The target is a DNA-binding MarR family transcriptional regulator from Alphaproteobacteria: MIEPLYQAVQQTRPLLRHITGAVEAGLDETGLTVGLRAILEGLLLTGEASLPELTARLQLKRQFVHKMLGEGQEKSLVEALPHPRRKNGHHYRLSPQGRNLIEEIRARELRAMATFAQGFSSREIAAFIRVQAALNGFFRDMAGR

The starting binder was an antibody Fv: VH: EVQLVQSGAEVKKPGASVKVSCKASGYNITKSDLYWVRQAPGQGLEWIGEILGGGTVINFNEKFKSRATLTVDTSTSTAYLELSSLRSEDTAVYYCARSFLATYWGQGTLVTVSS VL: DIQMTQSPSSLSASVGDRVTITCKASQNVGSVVAWFQQKPGKAPKGLIRSASTLLSGVPSRFSGSGSGTDFTLTISSLQPEDFATYYCQQDLISPLTFGQGTKVEIK

The predicted pose of the binder on its target:
Amino acid sequence: MIEPLYQAVQQTRPLLRHITGAVEAGLDETGLTVGLRAILEGLLLTGEASLPELTARLQLKRQFVHKMLGEGQEKSLVEALPHPRRKNGHHYRLSPQGRNLIEEIRARELRAMATFAQGFSSREIAAFIRVQAALNGFFRDMAGR
Amino acid sequence: EVQLVQSGAEVKKPGASVKVSCKASGYNITKSDLYWVRQAPGQGLEWIGEILGGGTVINFNEKFKSRATLTVDTSTSTAYLELSSLRSEDTAVYYCARSFLATYWGQGTLVTVSS
Amino acid sequence: DIQMTQSPSSLSASVGDRVTITCKASQNVGSVVAWFQQKPGKAPKGLIRSASTLLSGVPSRFSGSGSGTDFTLTISSLQPEDFATYYCQQDLISPLTFGQGTKVEIK
Repeated sequence: MIEPLYQAVQQTRPLLRHITGAVEAGLDETGLTVGLRAILEGLLLTGEASLPELTARLQLKRQFVHKMLGEGQEKSLVEALPHPRRKNGHHYRLSPQGRNLIEEIRARELRAMATFAQGFSSREIAAFIRVQAALNGFFRDMAGR
Repeated sequence: EVQLVQSGAEVKKPGASVKVSCKASGYNITKSDLYWVRQAPGQGLEWIGEILGGGTVINFNEKFKSRATLTVDTSTSTAYLELSSLRSEDTAVYYCARSFLATYWGQGTLVTVSS
Repeated sequence: DIQMTQSPSSLSASVGDRVTITCKASQNVGSVVAWFQQKPGKAPKGLIRSASTLLSGVPSRFSGSGSGTDFTLTISSLQPEDFATYYCQQDLISPLTFGQGTKVEIK
């Protein structure tokens, strides 16, 4: 059990590299980067979020998330609103154009995976999700001690 | 300027195959998504299948999966639909289209299947 | 498969009329719906992407709305060149599916 789990962990770096490359290729006609795409999807899932909330959800560096939100605003894909409880803070949400764009991108990505996904049972996918989340938490805690 | 130019009309016998071409210009076909649609005389639009990412992924309408082949030749910037075991109900205008975020359609190719 | 059902199947209207065509998806498709115009003997032409995004070169009298399962194409002031058949399409899930079409006839 330990050796197969260790090998699975070792595959994480090449998997991330391949996912990143595939996502970049699918975004070529959009003008979006992988980073900006991640921010748009984060907002799609949360609806409206502050910078700290989005940073925590995406597990990315605050400076990077802030930069991507700025790029999203510049492209009219993200809207900033005054934070309801903080004088100089902001909440962010997708503009109508941003929501429509990320929904189209997500639809295309899901269609690209549809046949591949049929090779797995729901039980296998559920088990993978549970183990991946556990690994993520284990290594986050270990890095933070 | 994005253009999709399709091959000319075809007349085929039942049981034959047809290969319709769709030549792209004004963009990089290796990075684009295309789908194929047909329209029988007096009928609506019927989606046949798609090529994503210049050939990386191919999805079909199950109705056509056993008889249709979608390919891309990157050296000539041309996509192809091949449909085998033709029947009279395959008589239609066949269209290629570039569909992700912006839609450009070929002019259509009439394929007539008759004895 | 997601079924797309258009209403009405045909209509007649006068120049200047406001025309509304509806499209209902058999399941939630978010905003991932497109609208096309087809004139007799011609290839379809894209009008609307992502439910409400007007494509380049499309007159502003065309608009789209909706999300989830119910979608609408509106022509605010019908023009003679708008005589055509209109199709909705979902492109969320393969196979991509079209509505059966709505023929707009101008009196």

The site centered on a target helix carrying N100, E103, E104, A107, R108, R111 and A112, plus a neighboring stretch from A25 to T30. The light chain faced the acidic E103 and E104, the heavy chain faced the basic R108, and both met at R111. Numbering is sequential along each chain and follows no antibody scheme. All structures and effects here were predicted computationally and judged at the interface, not measured.

The first variant, light-chain G30→Q in CDR-L1, lowered predicted affinity. Glycine had only grazed target E103, whereas glutamine rested against it. The added contact does not explain the loss, and the starting design remained the baseline.

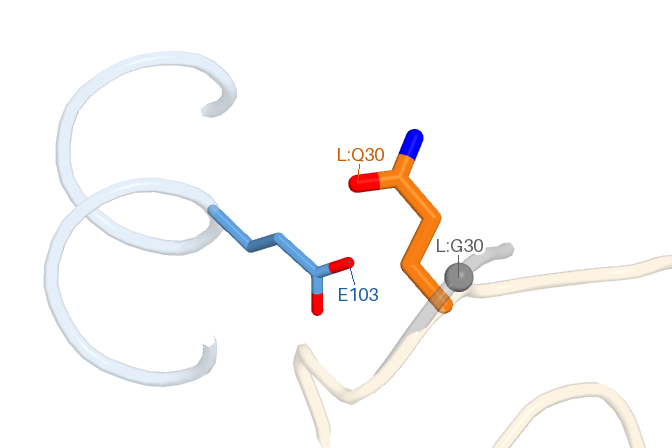
Light-chain G30→Q beside target E103, with the old side chain in gray, the new one in orange and target residues in blue. Each close-up shows one of several predicted models, with close polar atoms joined by dashes; the text follows the consensus of the predictions, so the two can differ.

With heavy-chain Y27→W and light-chain S31→I/R49→H, predicted affinity fell sharply, and the complex could not be modelled reliably. Light-chain S31 had hydrogen-bonded to target N100 and E103, and framework R49 had formed a salt bridge with target E104. Isoleucine has no hydroxyl and histidine is mostly uncharged, so those polar contacts probably suffered. Heavy-chain Y27 had only brushed target E29, though its mutation may also have contributed.

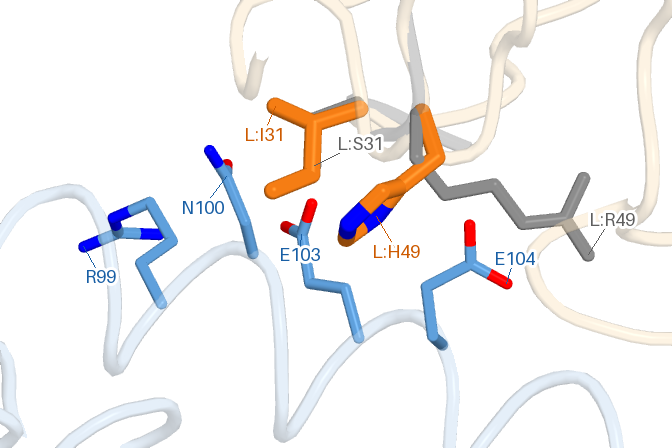
Light-chain S31→I/R49→H, overlaid on the baseline pose, with target R99, N100, E103 and E104.

Heavy-chain T30→A with light-chain G30→R/L92→N/S94→V left predicted affinity about the same. In the light chain, R30 settled against target E103 and V94 against R111, while N92 loosened the leucine's contact with target A107. Heavy-chain position 30 had no steady contact either way. Gains and losses may have cancelled, and the baseline stayed.

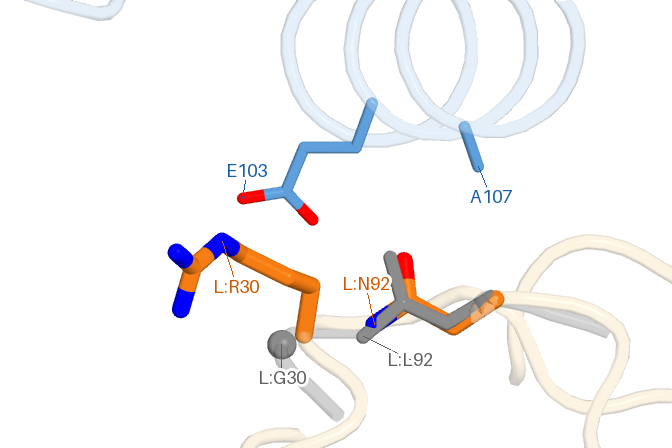
Light-chain G30→R/L92→N near target E103 and A107.

Light-chain D91→S, in CDR-L3, raised predicted affinity and became the baseline. The aspartate had held a negative charge close to target E104. Serine removed that charge while keeping the hydrogen bond from its own backbone to target R111, and the backbone of light-chain S50 gained a bond to E104. Relief of charge repulsion is the likely explanation.

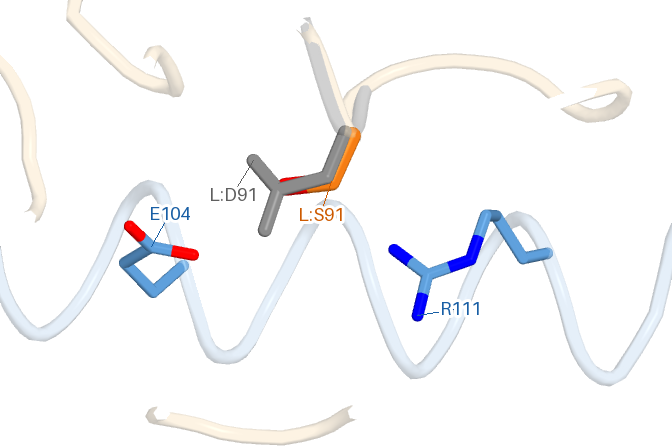
Light-chain D91→S with target E104 and R111.

Next came heavy-chain D33→W/E50→D with light-chain S50→L, and predicted affinity dropped steeply, leaving no dependable pose. Heavy-chain D33 and E50 had formed salt bridges with target R108 and R111, respectively, and light-chain S50 had hydrogen-bonded to target N100 and E104. Tryptophan removes a charge, aspartate shortens the reach of another, and leucine replaces a hydroxyl with hydrophobic bulk. Any of these could have hurt.

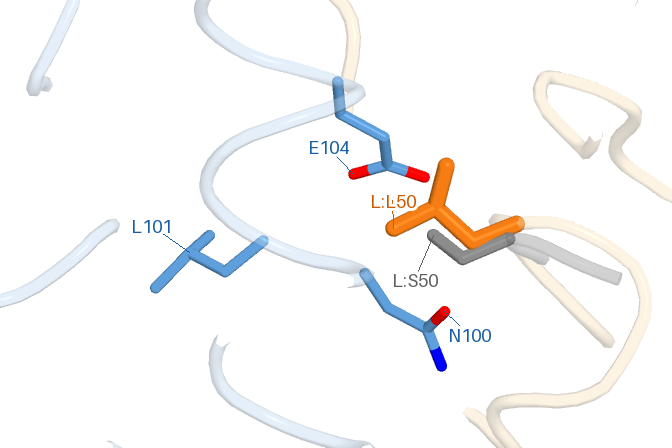
Light-chain S50→L among target N100, L101 and E104.

For heavy-chain N59→E with light-chain S91→W/S94→T, predicted affinity fell. Heavy-chain E59 traded a hydrogen bond to the backbone of target R111 for bonds to T115. In the light chain, W91 pressed against target E104, T94 met R111 and T53 gained a bond to N100, but S50 lost its backbone bond to E104. The tryptophan may have crowded that area, although its effect was not isolated.

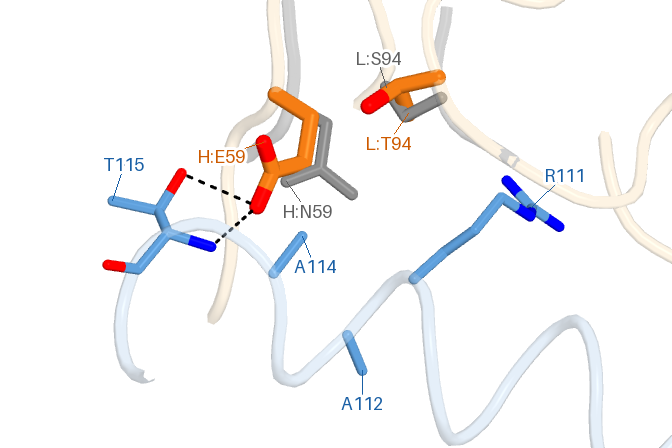
Heavy-chain N59→E and light-chain S94→T with target R111, A112, A114 and T115.

Combining heavy-chain Y27→N with light-chain R49→T/L92→F made little difference to predicted affinity, so the baseline held. Light-chain T49 gave up the salt bridge to target E104, F92 only skimmed A107 and R111, and heavy-chain position 27 stayed peripheral. New contacts from heavy-chain L52 to target R111 and light-chain V32 to E104 may have compensated. In this setting, the salt bridge appeared dispensable.

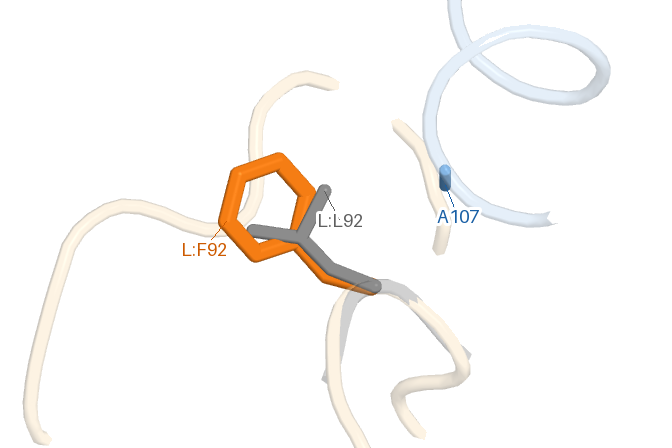
Light-chain L92→F next to target A107.

The single mutation light-chain S50→E, in CDR-L2, caused a large fall in predicted affinity, and no trustworthy pose emerged. Serine had nestled against target N100 and E104, hydrogen-bonding to both. Glutamate would put a longer, negatively charged side chain beside E104, so crowding and repulsion are both plausible causes.

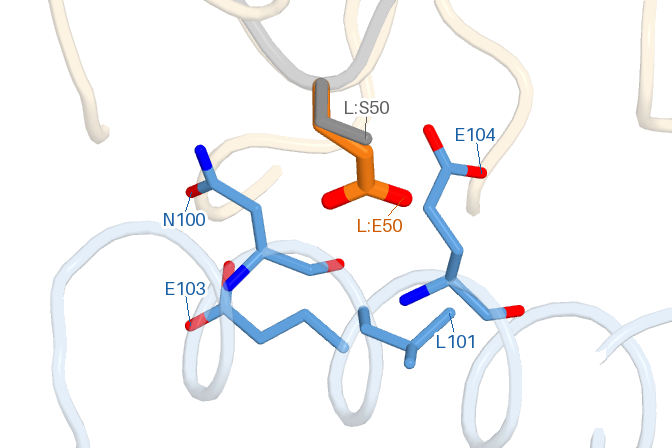
Light-chain S50→E, overlaid on the baseline pose, with target N100, L101, E103 and E104.

After heavy-chain G54→F in CDR-H2, predicted affinity held steady. Glycine had made no lasting contact, while the phenyl ring reached target A25, and nearby heavy-chain L52 picked up target R111. The extra contact brought no clear benefit, and the variant was set aside.

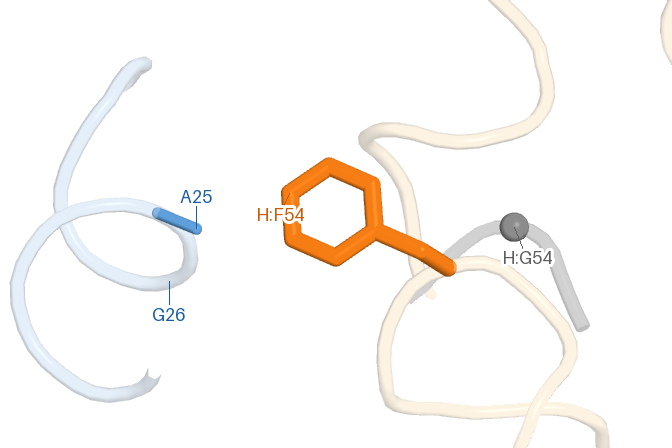
Heavy-chain G54→F beside target A25 and G26.

Heavy-chain V57→Y/N59→Y with light-chain S50→Y/S91→L sent predicted affinity far down, with the binder's placement left uncertain. Heavy-chain V57 had rested on target A112 and N59 had bonded to the backbone of R111, while the light-chain serines had engaged target N100, E104 and R111. Every replacement was larger, so the combination may simply not have fitted against the helix.

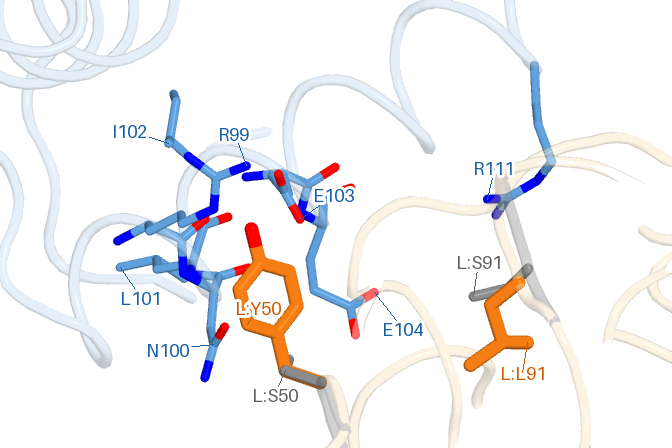
Light-chain S50→Y/S91→L, overlaid on the baseline pose, with target R99 through E104 and R111.

Heavy-chain V57→I, in CDR-H2, left predicted affinity essentially unchanged and was not kept. Both branched hydrophobic side chains lay against target A112, and isoleucine's extra carbon found no new partner.

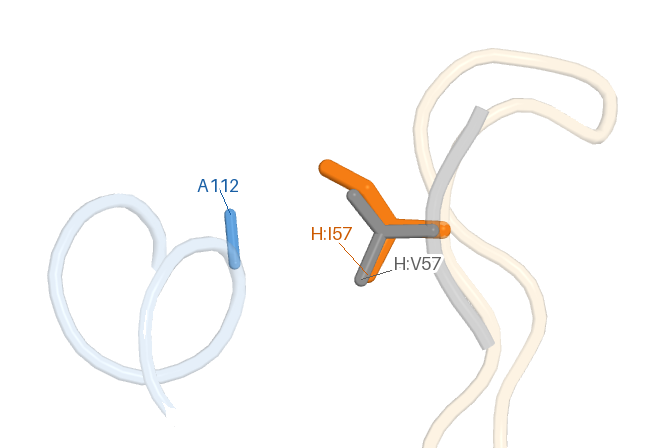
Heavy-chain V57→I next to target A112.

With heavy-chain G54→F/L101→M/T103→N and light-chain G30→R, predicted affinity rose, and all four mutations entered the baseline. In CDR-H3, leucine had leaned on target E104, whereas the flexible methionine lay against target E29, T30 and L101. Heavy-chain F54 reached target A25, light-chain R30 met E103, and heavy-chain position 103 still had no steady contact. Packing also increased around target N100, R108 and R111, although light-chain S50 lost part of its hold on E104.

F54 had been neutral alone and R30 had appeared in a neutral variant, which makes methionine a tempting explanation. The gain, however, can only be assigned to the group.

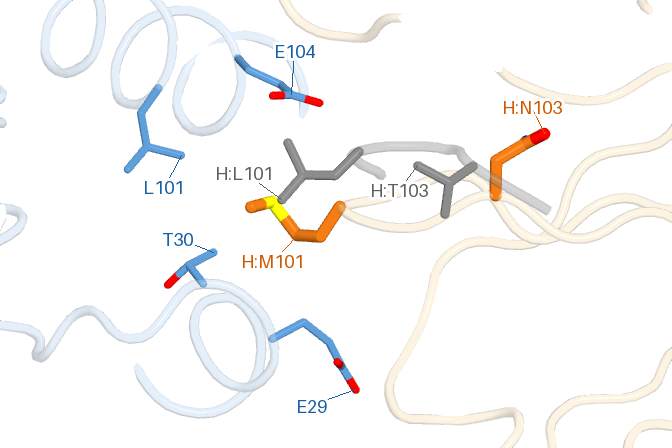
Heavy-chain L101→M/T103→N with target E29, T30, L101 and E104.

Heavy-chain D33→Q/M101→L with light-chain S50→N lowered predicted affinity greatly. Heavy-chain Q33 still touched target R108 but could not form the salt bridge, and the restored leucine withdrew from target E29 and T30. Light-chain N50 hydrogen-bonded to target N100 and E103 but no longer to E104, while light-chain R30 and S31 lost contact with E103 and N100, respectively. A salt bridge gained between heavy-chain K31 and target D28 evidently did not make up the difference.

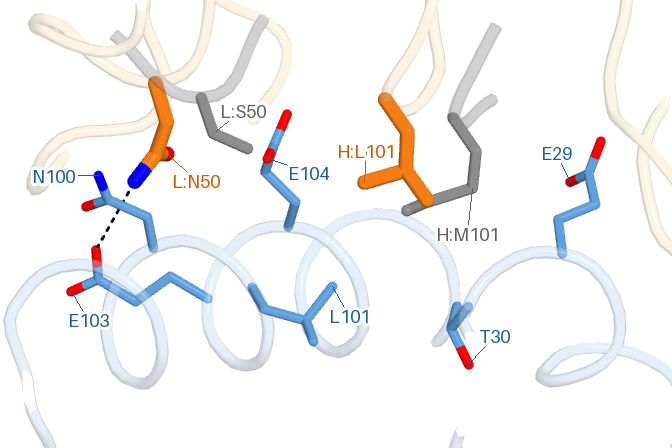
Heavy-chain M101→L and light-chain S50→N with target E29, T30, N100, L101, E103 and E104.

Heavy-chain L52→I/G55→A with light-chain L92→S lifted predicted affinity, giving a new baseline. Heavy-chain I52 kept the leucine's contacts with target R111 and A112, and A55 just reached A112. Light-chain S92 eased away from target A107. The clearer gains were at neighboring positions, where heavy-chain F54 now lay against target R108 and light-chain S94 against R111. Together, the mutations may have let the loops settle more closely around those arginines.

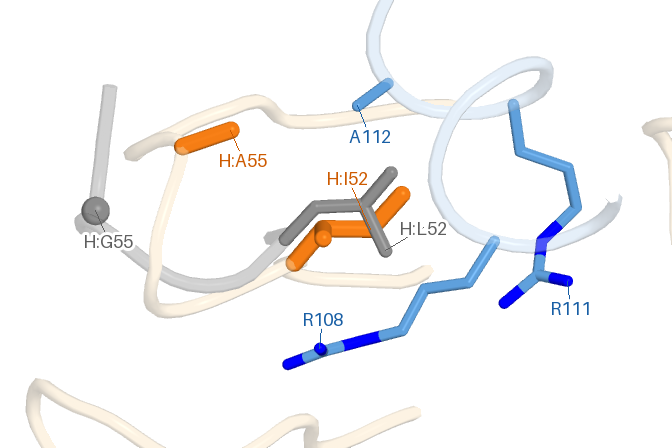
Heavy-chain L52→I/G55→A near target R108, R111 and A112.

When heavy-chain D33→A/N59→I/F100→M was paired with light-chain R49→K, predicted affinity fell a long way. Target R108 lost its salt bridge with heavy-chain D33 and its contact with the rings of F100 and F54. Heavy-chain I59 touched target R111 without the former hydrogen bond, I52 slipped off R111, and light-chain K49 hardly reached target E104. Stripping R108 of its partners is a plausible cause, though no mutation here was tested alone.

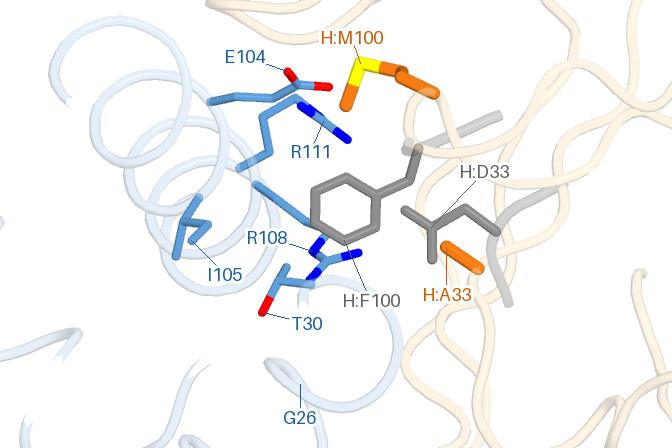
Heavy-chain D33→A/F100→M with target G26, T30, E104, I105, R108 and R111.

The best design carried heavy-chain L52→I/G54→F/G55→A/L101→M/T103→N and light-chain G30→R/D91→S/L92→S. Its interface was modelled with confidence, and its predicted affinity was far above that of the start.

Its sequence was: VH: EVQLVQSGAEVKKPGASVKVSCKASGYNITKSDLYWVRQAPGQGLEWIGEIIGFATVINFNEKFKSRATLTVDTSTSTAYLELSSLRSEDTAVYYCARSFMANYWGQGTLVTVSS VL: DIQMTQSPSSLSASVGDRVTITCKASQNVRSVVAWFQQKPGKAPKGLIRSASTLLSGVPSRFSGSGSGTDFTLTISSLQPEDFATYYCQQSSISPLTFGQGTKVEIK

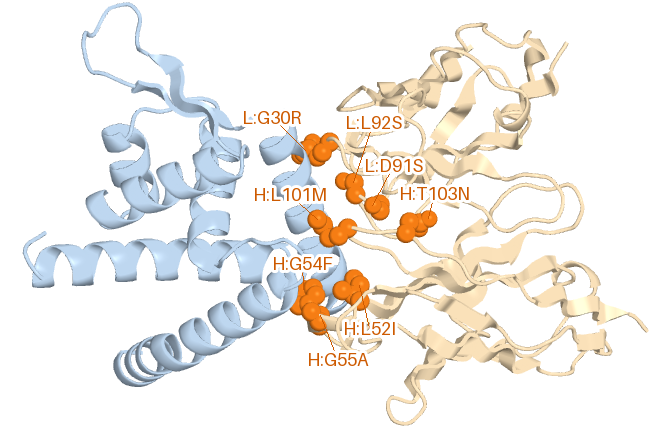
The whole final complex, with the target in pale blue, the binder in pale orange and side chains that differ from the start as orange spheres.

Around target R108 and R111, the predictions favor acidic side chains with hydrophobic support. Heavy-chain D33 and E50 supply the salt bridges, heavy-chain F54 and F100 contact R108, and heavy-chain I52 and light-chain L96 lie against R111, whose backbone bonds to heavy-chain N59. Every variant that replaced D33 fared far worse, though each carried other mutations. Valine or isoleucine at heavy-chain 57 suits target A112, and methionine at heavy-chain 101, favored as part of a group, covers target E29, T30 and L101.

Around target N100, E103 and E104, the predictions favor small, neutral hydrogen-bonding residues, with serines at light-chain 31, 50, 52 and 91. The clearest thing to avoid is negative charge near target E104, as single mutations at light-chain 50 and 91 both suggest. Bulk at those positions also looks risky, since every variant that enlarged either serine lowered predicted affinity.